Side-chain requirements for a minibinder against a DUF5606 domain-containing protein

A surface that mixes exposed backbone, hydrophobic side chains and charges of both signs is awkward to bind, because a partner must cover the nonpolar groups without stranding the polar ones away from water. The DUF5606 domain-containing protein presents such a site, approached here with an 80-residue minibinder. All structures and judgements about binding below come from computation, not experiment.

Target sequence: METILSIAGKPGLYKLVSRGKMNLIVEAIDATHRRQPAFATDKVTSLGDIAMYTTGDDVPLWQVLDNVAKKEGCKEASINYKKVSGKELRAYFKEVLPDFDEDRVHDSDIKKLLQWYNILVTNGYSDFKATLAPEEAESSEENKEQETEAAK

Starting binder: QNYNGFPYRAEVRRERGFYVVRVKYRDKNGKLQIRDAKVRYYPPPGVPVVNEPMGIEPEYRDILFDIARLEFLEYYRRNQ

The two are predicted to dock like this:
Amino acid sequence: METILSIAGKPGLYKLVSRGKMNLIVEAIDATHRRQPAFATDKVTSLGDIAMYTTGDDVPLWQVLDNVAKKEGCKEASINYKKVSGKELRAYFKEVLPDFDEDRVHDSDIKKLLQWYNILVTNGYSDFKATLAPEEAESSEENKEQETEAAK
Amino acid sequence: QNYNGFPYRAEVRRERGFYVVRVKYRDKNGKLQIRDAKVRYYPPPGVPVVNEPMGIEPEYRDILFDIARLEFLEYYRRNQ
Repeated sequence: METILSIAGKPGLYKLVSRGKMNLIVEAIDATHRRQPAFATDKVTSLGDIAMYTTGDDVPLWQVLDNVAKKEGCKEASINYKKVSGKELRAYFKEVLPDFDEDRVHDSDIKKLLQWYNILVTNGYSDFKATLAPEEAESSEENKEQETEAAK
Repeated sequence: QNYNGFPYRAEVRRERGFYVVRVKYRDKNGKLQIRDAKVRYYPPPGVPVVNEPMGIEPEYRDILFDIARLEFLEYYRRNQ
């Protein structure tokens, strides 16, 4: 498991390298592997803790990213999300997450998710549950699978 | 409560390993909205990492993020 971060005003994604007293040390997920501090004044978001609205329970982002990976064979998304119509974009996403909340999920949310997916897969990430899921979510998912197998 | 003219109500609770900030506000249509933000804090005193579900209305994303961070930090300070 890794902590993958998005920082407002800074392009791309970062992984957490270390935790300082007053800052985080983060490393760019790109060819540079550049390290820099992130401070309390930065707007920092962790991808592992993000969820998507559905018509039912919220779905963790790592599950949605895993769905994209399964659809795309762990290659960059086949859709040019920057140029397609919103209708085409939402039709694509319906295949990824059929029950997404169409009233609350905006085109910009889908575009951001696909941008993140492309960054991650082009930098060697392929198992988003193993990479992003918090320990508590992984434990819950394992218990569910065990229960289901036993019932068979 | 009020943030830069934006009325809201927030509650903070501690969970195992993170915090939840529940923000209640009325949108531009007068409809009550409830949004939960998950906050991790690395390491105290440190950097709060605020995570709300995707799908927040675009016009409220920045202000809800700021509110969640503010309310978390005030809660954390009071409960030391």

The binder's strand at positions 47 to 51 pairs with target residues V44 to S46, and the following loop sets binder M54 among hydrophobic side chains. Salt bridges lie on either side. Each variant is made from the running best and compared with it, and substituted positions always belong to the binder.

The first substitution is G to D at position 55, where the loop glycine makes a backbone hydrogen bond to target D109. The variant is less likely to bind, by the model, and is dropped. No reliable bound structure emerges, so the reason is conjectural: aspartate may repel D109 or strain a turn suited to glycine.

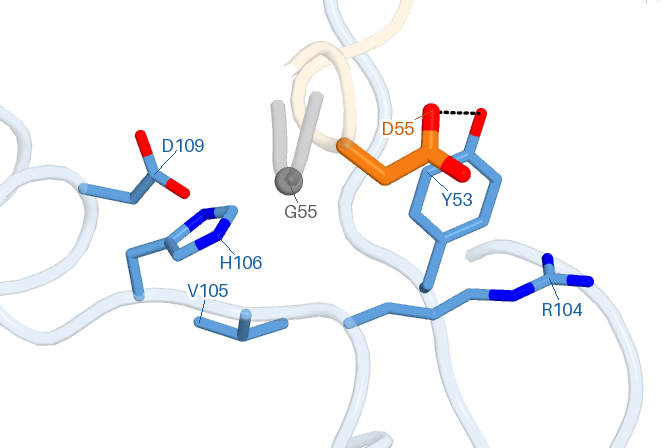
G to D at position 55 near target Y53, H106 and D109, with the old residue gray, the new one orange and the target's residues blue. The close-ups each come from a single predicted structure, whose polar contacts are dashed; some don't hold up in repeat predictions, and the text doesn't count them.

P to A at position 48 replaces a strand proline that rests against target A40. This variant is expected to be a far stronger binder and becomes the running best. The alanine only grazes target V44, but binder P45 now meets target N23 and L24, while binder V47 leaves N23. Proline fits poorly in most strands, so its removal probably lets the segment settle against the target.

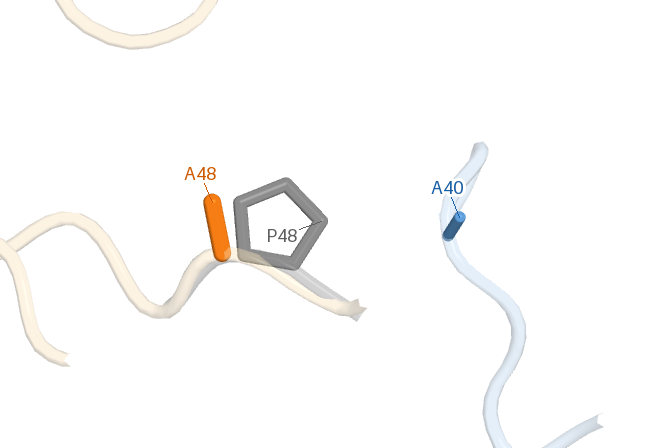
P to A at position 48, beside target A40.

The next variant combines M to R at position 54 with R to A at position 61. The methionine contacts target I50, M52, D109, K112 and W116, and the helical arginine hydrogen bonds to target S108 and pairs with D109. The model makes binding far less likely, and neither substitution is kept. R54 retains most of those neighbours and forms a salt bridge with D109, while A61 has no lasting contact. Burying a charge among hydrophobic residues is a plausible cost, although the two effects are not separated.

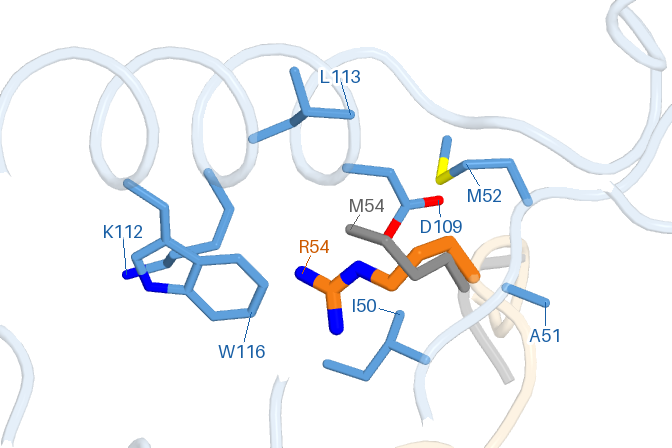
M to R at position 54, among target I50, M52, D109 and W116.

E to A at position 57 shortens a loop residue that brushes target H106. Predicted binding is essentially unchanged, and the running best stands. Alanine lies against H106, and the lost carboxylate appears to have contributed little.

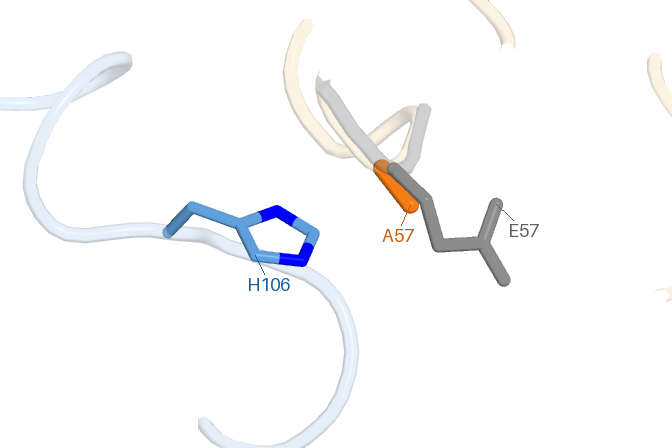
E to A at position 57, next to target H106.

R to Y at position 61 removes the arginine that engages target S108 and D109. By the model, the variant is about as likely to bind, and it is not retained. Tyrosine makes no persistent contact, so those polar interactions seem dispensable. This points to R54 as the likelier cause of the earlier large loss.

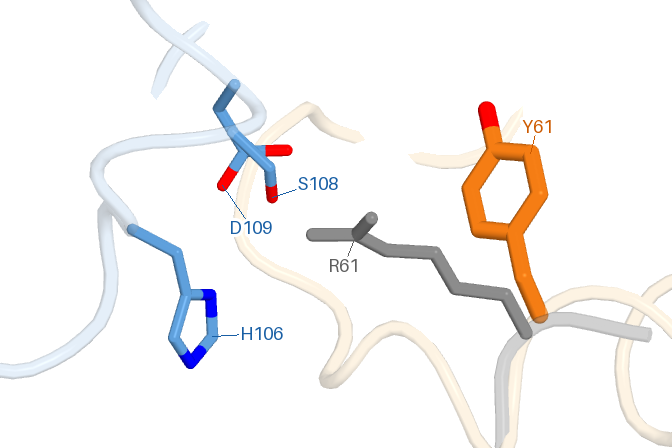
R to Y at position 61, with target H106, S108 and D109.

R to K at position 14, a strand site with no stable target contact, comes with P to A at position 45, where the loop proline lies on target M22, N23 and L24. A stronger binder is expected, and both substitutions carry forward. A45 forms a backbone hydrogen bond with target K21 and still touches N23, while binder P44 gains contact with K21. Alanine's free amide and greater flexibility may help the loops fit, though a contribution from K14 cannot be excluded.

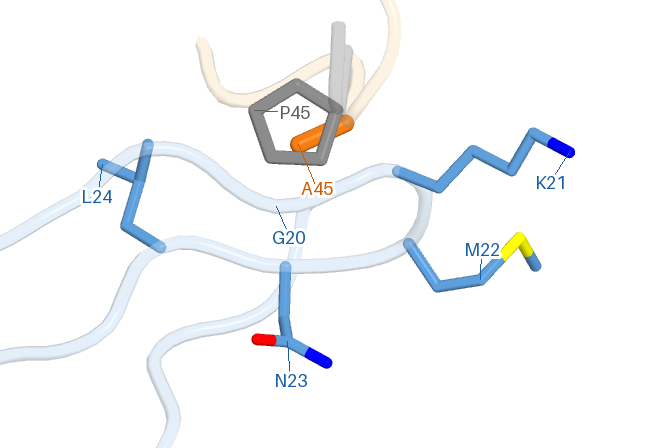
P to A at position 45, along target residues G20 to L24.

Y to D at position 42 exchanges a strand tyrosine that covers target L16, R19 and L24. The computed likelihood of binding holds level, so tyrosine stays. Aspartate forms a salt bridge with R19 but loses both leucines, and the adjoining binder loop shifts its backbone hydrogen bonding to target M22 and N23. The polar gains may offset the lost packing.

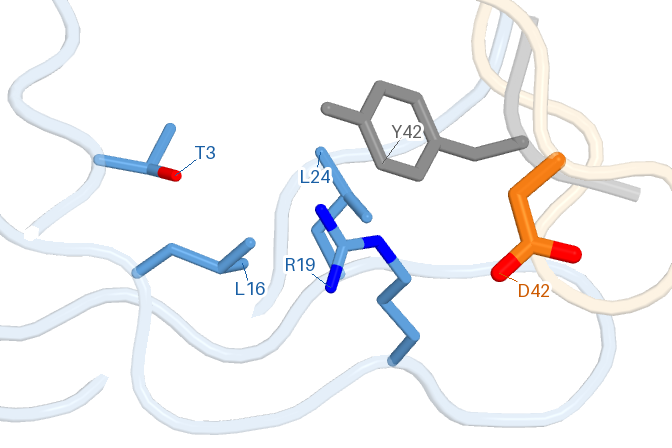
Y to D at position 42, near target L16, R19 and L24.

E to L at position 52 alters a loop residue in marginal contact with target I50. The variant is more likely to bind, by the model, and becomes the running best. Leucine is equally marginal, so the contacts do not explain the gain. One possibility is that removing negative charge helps near target D49.

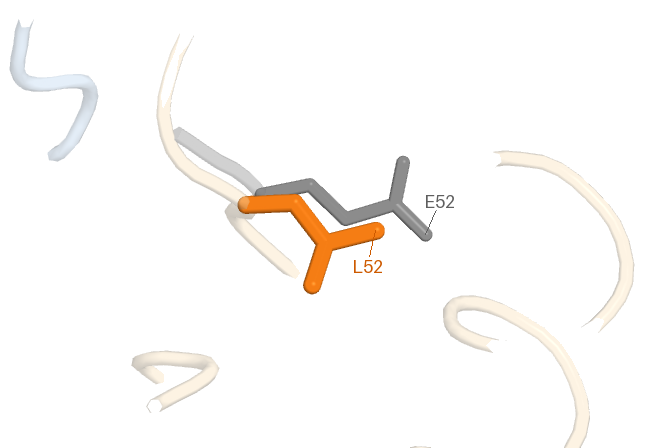
E to L at position 52, with no target residue close enough to draw.

N to S at position 51 is paired with E to A at position 57. The strand asparagine hydrogen bonds to the backbone of target S46 and lies against S46 and D49, while the glutamate skims target H106. The pair is expected to give a stronger binder and is adopted. Serine preserves the hydrogen bond and the D49 contact, A57 hardly reaches H106, and binder M54 loses target I50. Because A57 alone was neutral in an earlier background, serine is the likelier contributor, perhaps by making the same bond with less bulk.

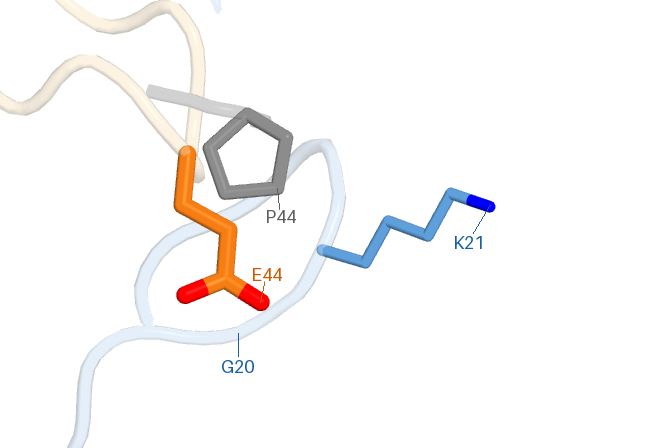
P to E at position 44, beside target G20 and K21.



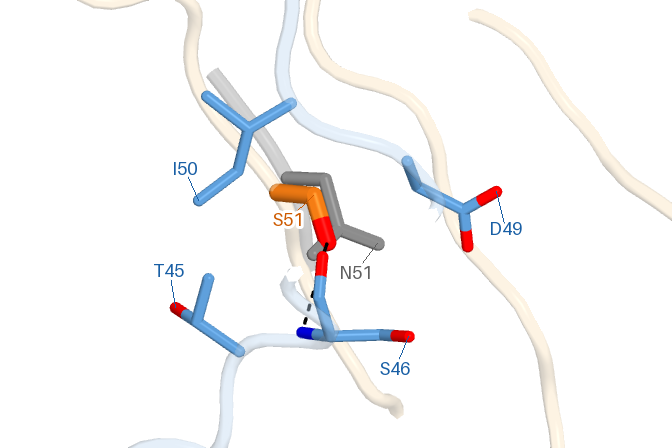
N to S at position 51, with target T45, S46, D49 and I50.

Made just before that pair, and compared with the running best that preceded it, P to E at position 44 replaces a loop proline resting on target K21. Expected binding is about the same, and proline is kept. Glutamate touches target G20, and the loop trades its backbone bond to K21 for bonds to target G20, M22 and N23, which suggests that it has several comparable arrangements.

Returning to the design with S51, V to P at position 49 changes a strand residue lying across target V44, T45 and S46. The model finds binding neither more nor less likely, and valine remains. Proline keeps V44 and T45, while binder V47 trades target A40 for V44. Unlike position 48, this site may have a backbone geometry that accommodates the ring.

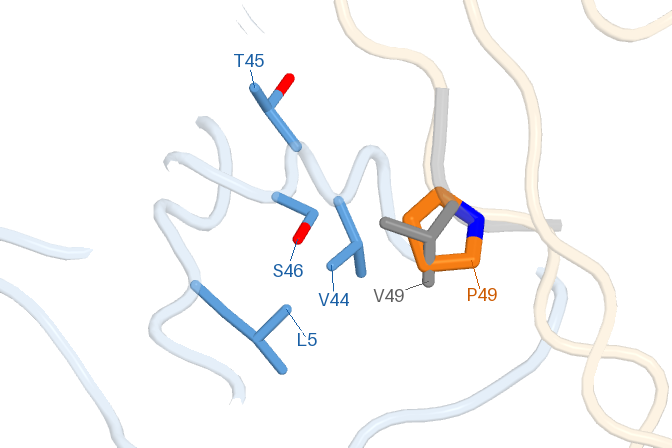
V to P at position 49, against target V44, T45 and S46.

P to V at position 53 replaces a loop proline that leans on target Y53. No real change in binding is expected, and the running best is unaltered. Valine reaches target A51 and M52 as well, and binder M54 exchanges target L113 for I50. Wider contact here apparently adds little.

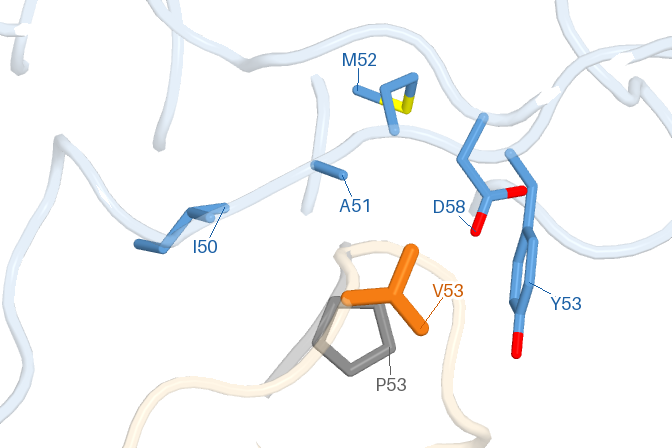
P to V at position 53, near target A51, M52 and Y53.

D to E at position 66 lengthens the helical residue that forms a salt bridge with target K43. The variant is predicted to bind about as well and is set aside. The bridge survives, presumably because the flexible lysine adjusts to either length.

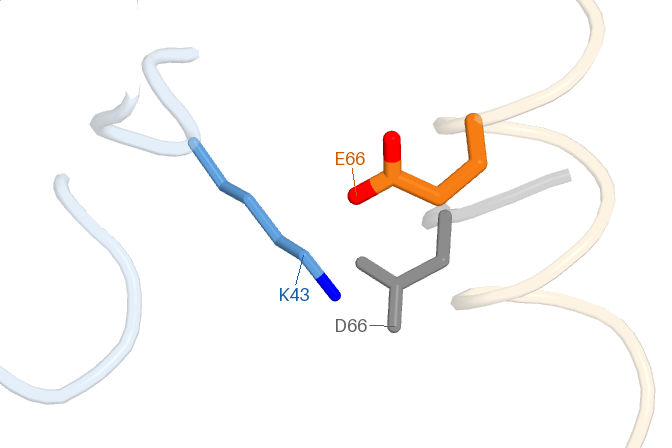
D to E at position 66, facing target K43.

K to L at position 38 and V to L at position 47 alter two strands together. The lysine pairs with target D49 and E136, and the valine contacts target L24, F39 and A40. Binding is about equally likely, by the model, and neither is adopted. L38 still touches D49 but cannot form salt bridges, binder R40 loses its bridge to E136, and L47 adds target A38 and V44. Extra packing may balance the lost charge pairs, or both may matter little.

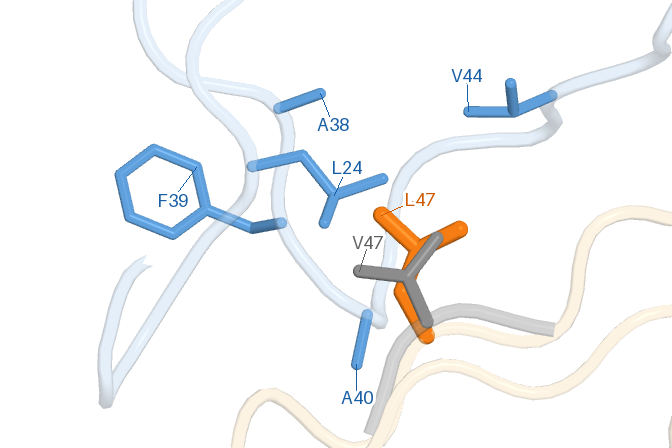
V to L at position 47, among target L24, A38, F39, A40 and V44.

D to Q at position 66 removes the charge that pairs with target K43. The result is expected to be neither a stronger nor a weaker binder, so aspartate stays. Glutamine scarcely meets K43, but binder D62 takes over the salt bridge, which may cushion the loss.

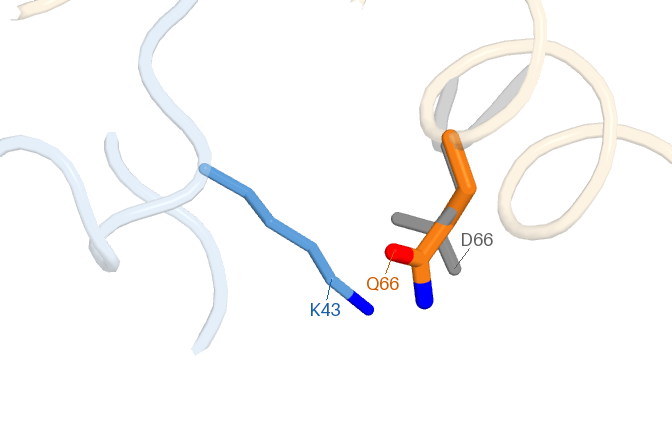
D to Q at position 66, beside target K43.

R to A at position 16, a loop site glancing off target E136, accompanies M to Y at position 54. The methionine sits among target M52, L61, D109, K112, L113 and W116, with a backbone hydrogen bond to A51. Modelled binding is much the same, and the running best stands. A16 lightly touches target E138 and S139, while Y54 keeps the backbone bond and most neighbours, gaining target I50 and losing K112. The pocket seems able to accept another large, uncharged side chain.

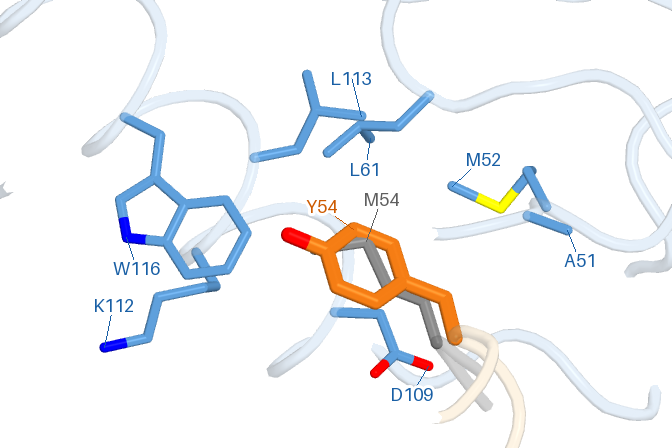
M to Y at position 54, among target M52, L61, L113 and W116.

The best design overall is the one produced by the paired substitutions at positions 51 and 57. It carries K14, A45, A48, S51, L52 and A57, and is expected to be a far stronger binder than the start.

Final binder: QNYNGFPYRAEVRKERGFYVVRVKYRDKNGKLQIRDAKVRYYPPAGVAVVSLPMGIAPEYRDILFDIARLEFLEYYRRNQ

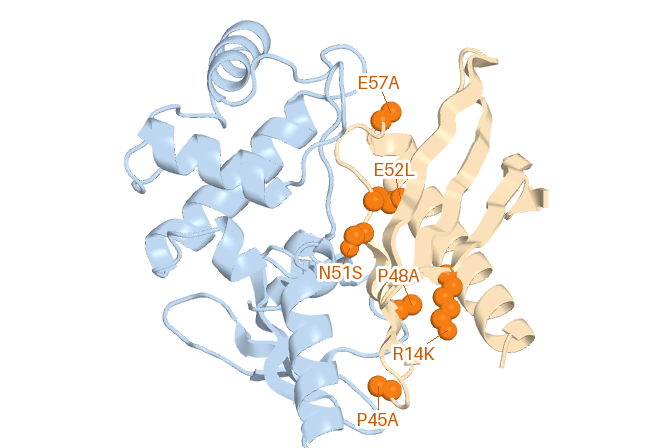
The final complex, with the target pale blue, the binder pale orange and side chains that differ from the start as orange spheres.

The predictions favor a binder that pairs a strand with target V44 to S46, using the backbone of binder V50, nonpolar side chains at 47 and 49, and probably a small hydrogen-bonding residue at 51. They prefer alanine to proline at 48, and possibly at 45, although proline is tolerated at 44, 49 and 53. In the following loop they favor leucine over glutamate at 52, a large uncharged residue at 54 for the pocket around target W116, and glycine at 55. Aspartate at 55 and, probably, arginine at 54 are the substitutions to avoid. The salt bridges from binder positions 61 and 66 can each be given up with little predicted cost, which suggests that backbone fit and hydrophobic packing matter more at this site than any one of these charge pairs.